Client: The target is the protein component of ribonuclease P, from the Terrabacteria group.
Target sequence: MLPGQYRLKNKKAFDATYRNHKIVSDSVITIYCGKSKKDSSLPTRFGFVVSKKYNKRAVKRNRIKRLMRECVRLAIKEKKLDKLNNYMSFIIMPKVSENSFKLKLKDVENSFYKLIQKIK
Starting minibinder: SPRLREARRRVEELERRVANDPDDAEGRIEFAQLRESVLDALAQIAENFNDDGGDEFADALQEIHELFEALERILEILRNA

A model of the two together, with the target as the first chain:
Amino acid sequence: MLPGQYRLKNKKAFDATYRNHKIVSDSVITIYCGKSKKDSSLPTRFGFVVSKKYNKRAVKRNRIKRLMRECVRLAIKEKKLDKLNNYMSFIIMPKVSENSFKLKLKDVENSFYKLIQKIK
Amino acid sequence: SPRLREARRRVEELERRVANDPDDAEGRIEFAQLRESVLDALAQIAENFNDDGGDEFADALQEIHELFEALERILEILRNA
Repeated sequence: MLPGQYRLKNKKAFDATYRNHKIVSDSVITIYCGKSKKDSSLPTRFGFVVSKKYNKRAVKRNRIKRLMRECVRLAIKEKKLDKLNNYMSFIIMPKVSENSFKLKLKDVENSFYKLIQKIK
Repeated sequence: SPRLREARRRVEELERRVANDPDDAEGRIEFAQLRESVLDALAQIAENFNDDGGDEFADALQEIHELFEALERILEILRNA
């Protein structure tokens, strides 16, 4: 489970991250990147957005949300994402496609790591 | 949301208009106004939703995302004109 200190806590934090409009995406996920940190000691916070357009079944939406959370949790635990530490926030959304509900953790991880390297 | 539905209608019409005539000065003005309208809708979502990341909030954010994608397509056409 992703610890609470790493979670976006309110709708205004989502607004700020979306409004920053720094976006990378591939066929699996889209990532919105928030503003750069002023204080490197602050934790980076993550939000996860899964709409009914992705899947009308709540079980399937909860599954992809869990995969994205686990991806981020492991990345933080294993300290593999030094670049993430530069930013206040991220929002992660799955791409809407007919095949996206069959994704596995490794698929999400591969996209996440590739996309993070593209953030300027 | 009536506001998001209207924004979607305007964005779709603008994309068609700009694709047909990318040098249209009225199209460039509409693009700027529409981008501001989408940002205002985002702010309203942030202020008016009470549930903790529920389905309605996620659906609204997905709609905003799709509007941003469409606006980016329009911008690309305008840059290439």

Consultant: However plausible they look, these structures and binding effects are computed, not measured.

Client: Could R35Q, A43E and G53F cost the binder some of its predicted grip?

Consultant: No, the modelled grip tightens, and this becomes the working design. The binder's loop residue Gly53 makes no lasting contact, whereas Phe53 lies against the target's Asn10, Lys11 and Phe14. Position 35 stays off the interface and 43 at its fringe. The ring is the likeliest contributor, though no substitution is isolated.

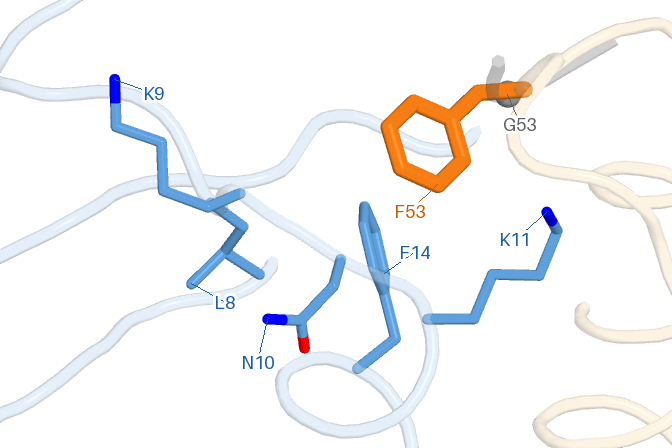
G53F near target Asn10, Lys11 and Phe14, with the old side chain gray, the new one orange and target residues blue. These views use one predicted model apiece and draw its polar contacts as dashes; the description keeps to bonds found in a majority of the models.

Client: Is predicted binding stronger or weaker with A46N?

Consultant: Weaker. Ala46, on the binder's second helix, touches target Lys11 and Asp15; asparagine keeps only Lys11. A methyl group may simply fit here more easily.

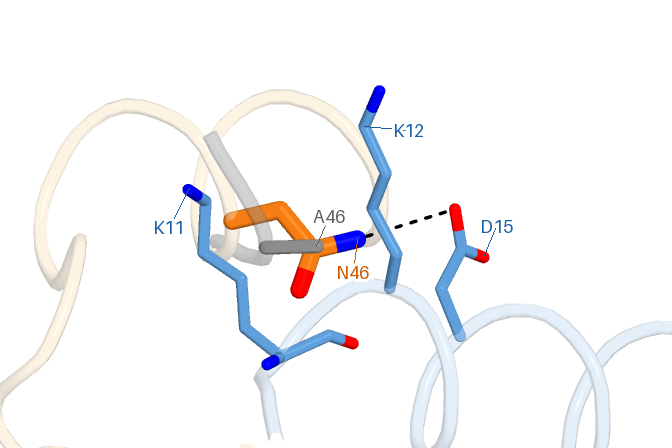
A46N near target Lys11 and Asp15.

Client: Are N50G and F68L together favourable or unfavourable?

Consultant: Unfavourable, by prediction. Binder Gly50 keeps the backbone hydrogen bond to target Lys11, and Leu68 still meets target Tyr18, His21 and Tyr32. Elsewhere, binder Glu63 loses its salt bridge to target Lys53, while Gln62 gains contacts. Leucine may suit that aromatic cluster less than phenylalanine, but either substitution could be responsible.

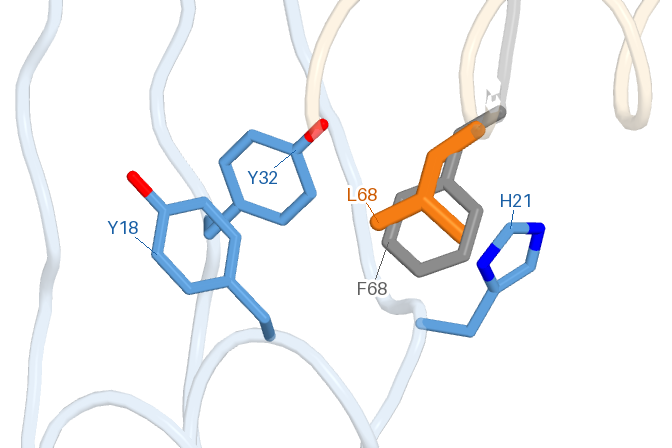
F68L near target Tyr18, His21 and Tyr32.

Client: Is the E72D variant predicted to be the better binder?

Consultant: Yes, and it becomes the working design. Glu72, on the binder's third helix, has no regular partner, whereas Asp72 rests against target His21 and hydrogen-bonds to it. The charge is unchanged, so the shorter side chain probably positions the carboxylate better.

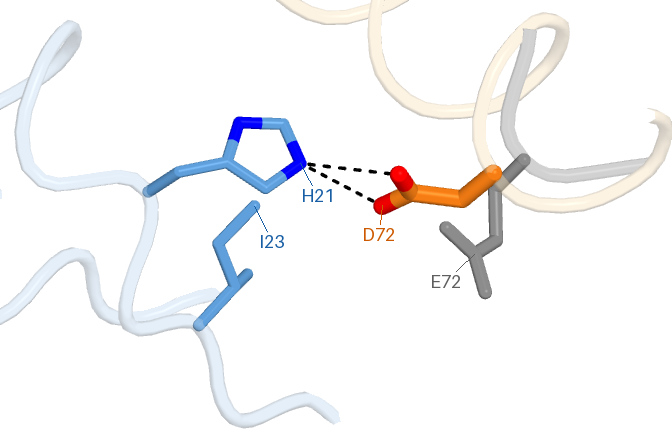
E72D near target His21 and Ile23.

Client: Could A46N loosen the grip of this new working design?

Consultant: Yes, the predicted grip loosens. Asparagine again keeps target Lys11 and loses Asp15, and a backbone hydrogen bond gained between binder Leu61 and target Tyr18 apparently cannot compensate.

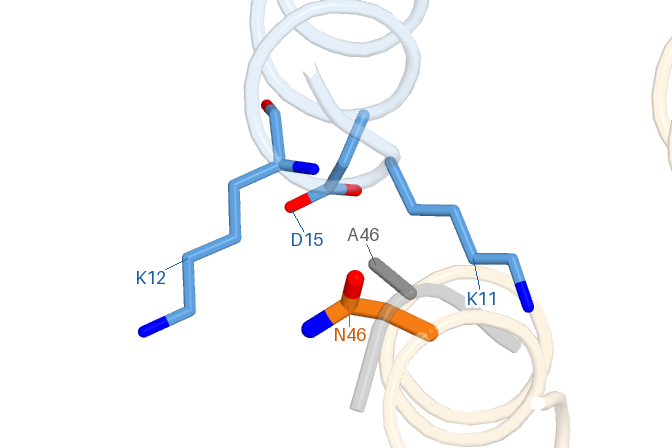
A46N beside target Lys11, Lys12 and Asp15.

Client: With A46G and E66S, is binding stronger or weaker?

Consultant: Much weaker in the prediction. No reliable bound arrangement emerges, so the new contacts are unknown. The substitutions remove the methyl touching target Lys11 and Asp15, and the carboxylate pairing with target Lys53. Glycine also tends to destabilise helices. Any of these could matter.

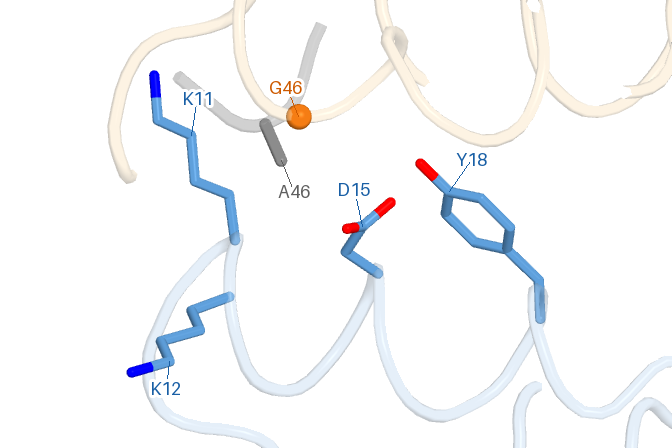
A46G near target Lys11, Asp15 and Tyr18.

Client: Is A46D favourable or unfavourable?

Consultant: Neither; it is predicted to be neutral, and the working design stands. Asp46 gives up both of alanine's contacts, but its neighbours rearrange. Binder Leu42 and Glu43 make backbone hydrogen bonds to target Lys11 as Asn50 loses its own, and Glu43 pairs with target Arg19. Gains may offset losses.

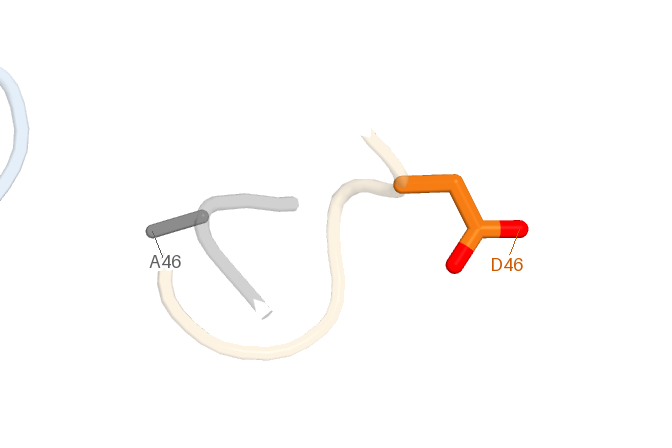
A46D, with the old binder laid onto the new pose and no target residue near enough to draw.

Client: Do L39I and D52E make a better binder?

Consultant: No, it is predicted to be worse. Binder Leu39 lies against target Arg19, and binder Asp52 has a backbone hydrogen bond to target Lys11. Their replacements only graze those partners, and Leu39's backbone hydrogen bond goes too. Even conservative substitutions can disturb a fit, though these two cannot be separated.

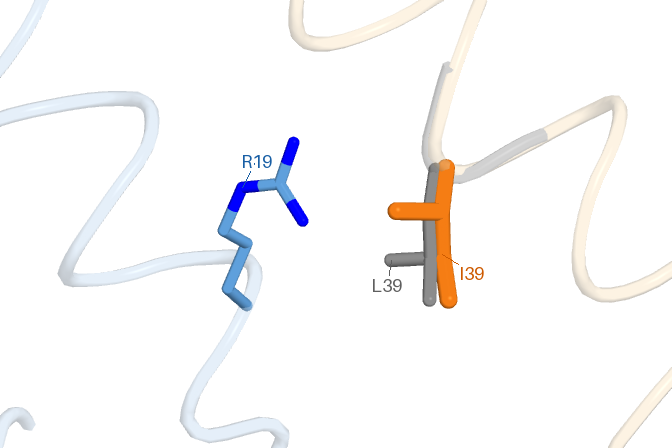
L39I near target Arg19.

Client: Could F57W with F68L cost some grip?

Consultant: Yes, the modelled grip loosens greatly. Binder Trp57 keeps target Lys11 and Phe14 and adds Val49. Leu68, however, holds only target His21, losing Tyr18 and Tyr32, and binder Ile64 also leaves Tyr18. The contacts point to the missing ring at 68, without proving it.

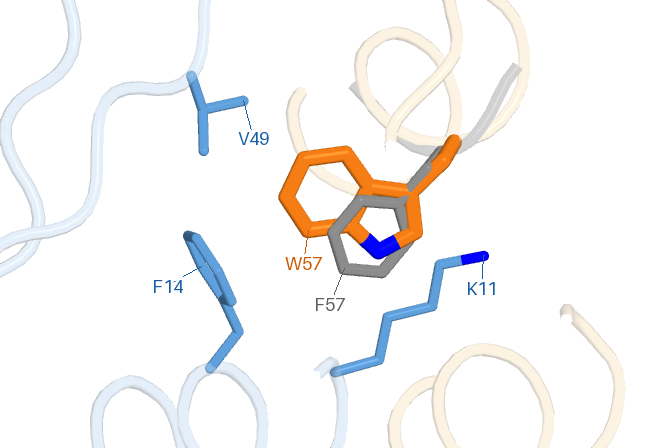
F57W near target Lys11, Phe14 and Val49.

Client: Stronger or weaker with A46K, F53Y and F57Y?

Consultant: Predicted to be far weaker, with no dependable complex to inspect. All three original residues touch target Lys11. A lysine there could be repelled, and two new hydroxyls near target Phe14 could be costly to bury, but both ideas are conjecture.

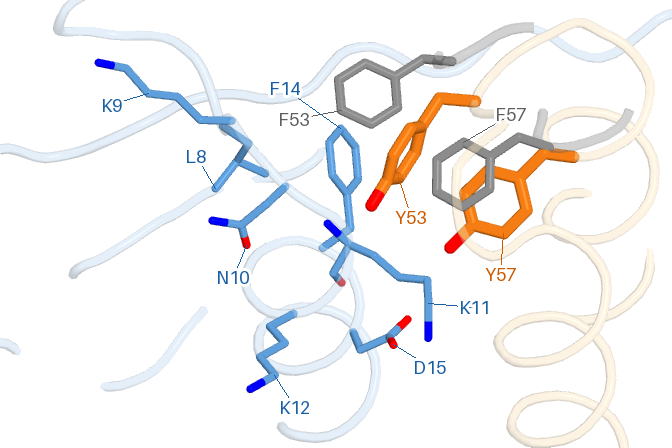
F53Y and F57Y near target Asn10, Lys11 and Phe14.

Client: How do L39P, F53Y and E63T fare: favourably or unfavourably?

Consultant: Very unfavourably, by prediction. Binder Pro39 keeps the backbone hydrogen bond to target Arg19 but no longer nestles against it, and proline may distort the helix. Tyr53 retains target Phe14 while losing Asn10 and Lys11. Thr63 cannot form glutamate's salt bridge to target Lys53. The damage may be shared.

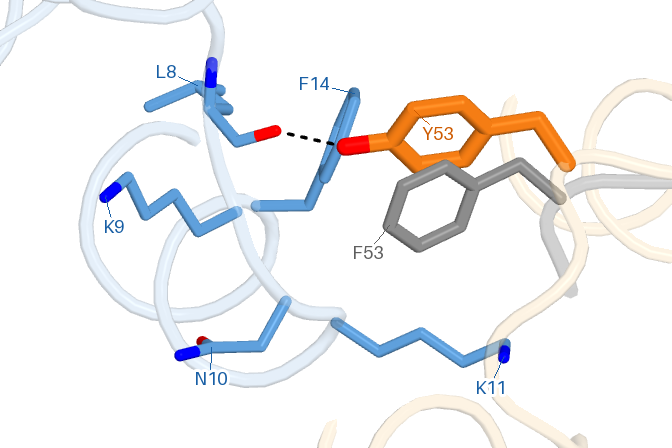
F53Y near target Asn10, Lys11 and Phe14.

Client: Is the variant with F57W and L61M predicted to be better?

Consultant: Yes, and it is now the working design. Binder Trp57 again adds target Val49. Met61 gives up leucine's contact with Val49, keeps target Phe14 and Tyr18, and makes a backbone hydrogen bond to Tyr18. Flexible methionine may make room for the larger ring. Tryptophan is evidently acceptable with Met61 and Phe68 present, though the credit belongs to the pair.

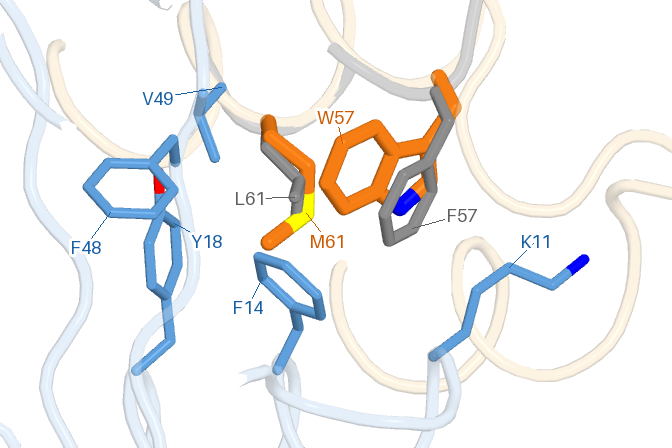
L61M and F57W near target Phe14, Tyr18 and Val49.

Client: Could S37E and E56G weaken the hold?

Consultant: Yes, the predicted hold is far looser. Neither position has a lasting target contact before or after, yet binder Met61 loses its hydrogen bond to target Tyr18, and Ile64 and Phe68 lose touch with that ring. The effect looks indirect; perhaps glycine unsettles the third helix.

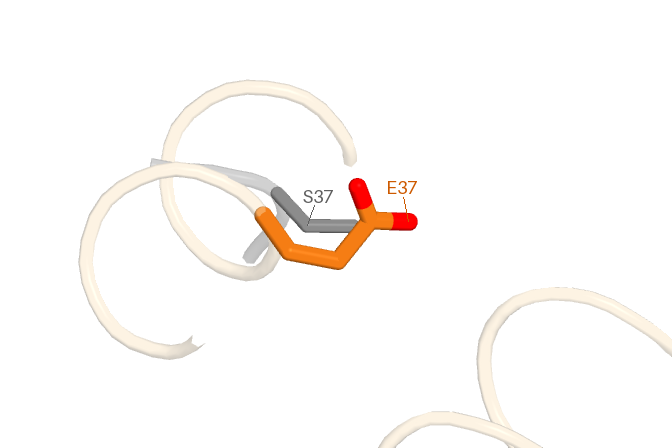
S37E, with no target residue near enough to draw.

Client: And A46N with N48R: stronger or weaker?

Consultant: Neither; predicted binding is about equal, so nothing is carried forward. Binder position 46 trades target Asp15 for Lys11, and 48 stays off the interface. Binder Met61 gains target Val49, while some contacts with Tyr18 go. The contacts do not explain why asparagine is tolerated this time.

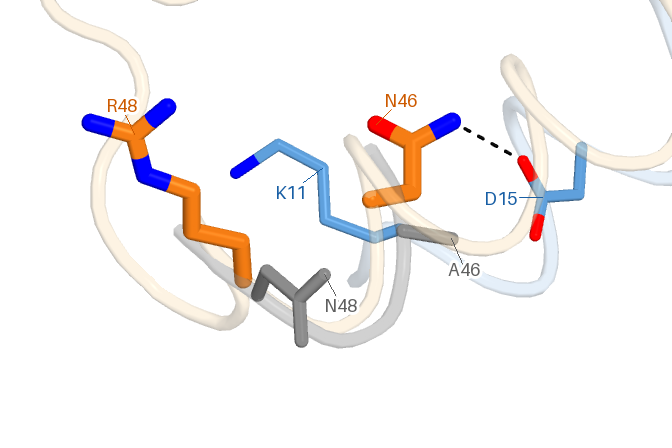
A46N and N48R, with target Lys11 and Asp15.

Client: Is D59I favourable or unfavourable?

Consultant: Strongly unfavourable in the prediction, which yields no trustworthy bound structure. Binder Asp59 lies against target Lys52, hydrogen-bonds to its backbone and forms a salt bridge with its side chain. Isoleucine can make neither polar interaction, suggesting that this carboxylate is an anchor.

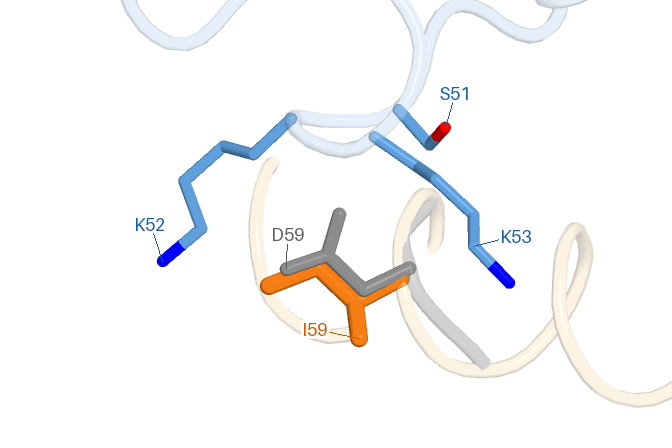
D59I near target Ser51, Lys52 and Lys53, with the variant laid onto the earlier design's pose.

Client: Is M61F predicted to give the better binder?

Consultant: No, a much worse one. Binder Phe61 still touches target Phe14 and Tyr18, but the backbone hydrogen bond to Tyr18 disappears. Binder Trp57 also loses target Val49, and Asp59 its salt bridge. Where leucine and methionine fit, a rigid ring probably crowds its neighbours.

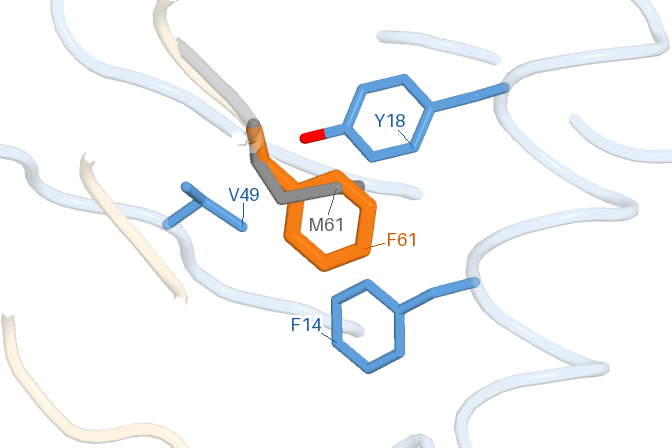
M61F near target Phe14, Tyr18 and Val49.

Client: Which design is best overall?

Consultant: The one carrying R35Q, A43E, G53F, F57W, L61M and E72D. It is predicted to bind far better than the start, with a confidently modelled interface.
Final sequence: SPRLREARRRVEELERRVANDPDDAEGRIEFAQLQESVLDALEQIAENFNDDFGDEWADAMQEIHELFEALDRILEILRNA

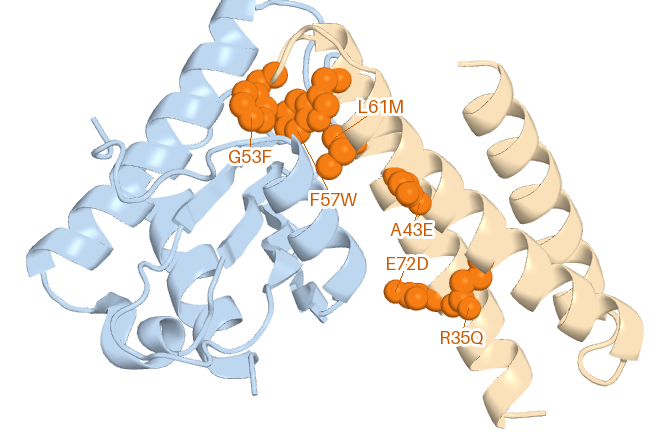
The final complex, with the target pale blue, the binder pale orange and side chains that differ from the start as orange spheres.

Client: What does this target want from a binder?

Consultant: The predictions favour a hydrophobic centre with acidic residues around it. Binder Phe53 and Trp57 cover target Lys11 and Phe14, with a flexible, non-aromatic Met61 alongside. Binder Leu42, Ile64 and Phe68 surround target Tyr18, while His65 hydrogen-bonds to target Tyr32, although 42, 64 and 65 are never varied.

At the edges, they favour Asp59 against target Lys52, the short Asp72 against target His21, and retaining the glutamates that can reach target Lys53. Leu39 is worth keeping, and nothing tried improves on Ala46.

They argue against isoleucine at 59 and phenylalanine at 61. Less certainly, because these come with other substitutions, they discourage leucine at 68, tyrosine at 53 or 57, and glycine or proline within the binding helices.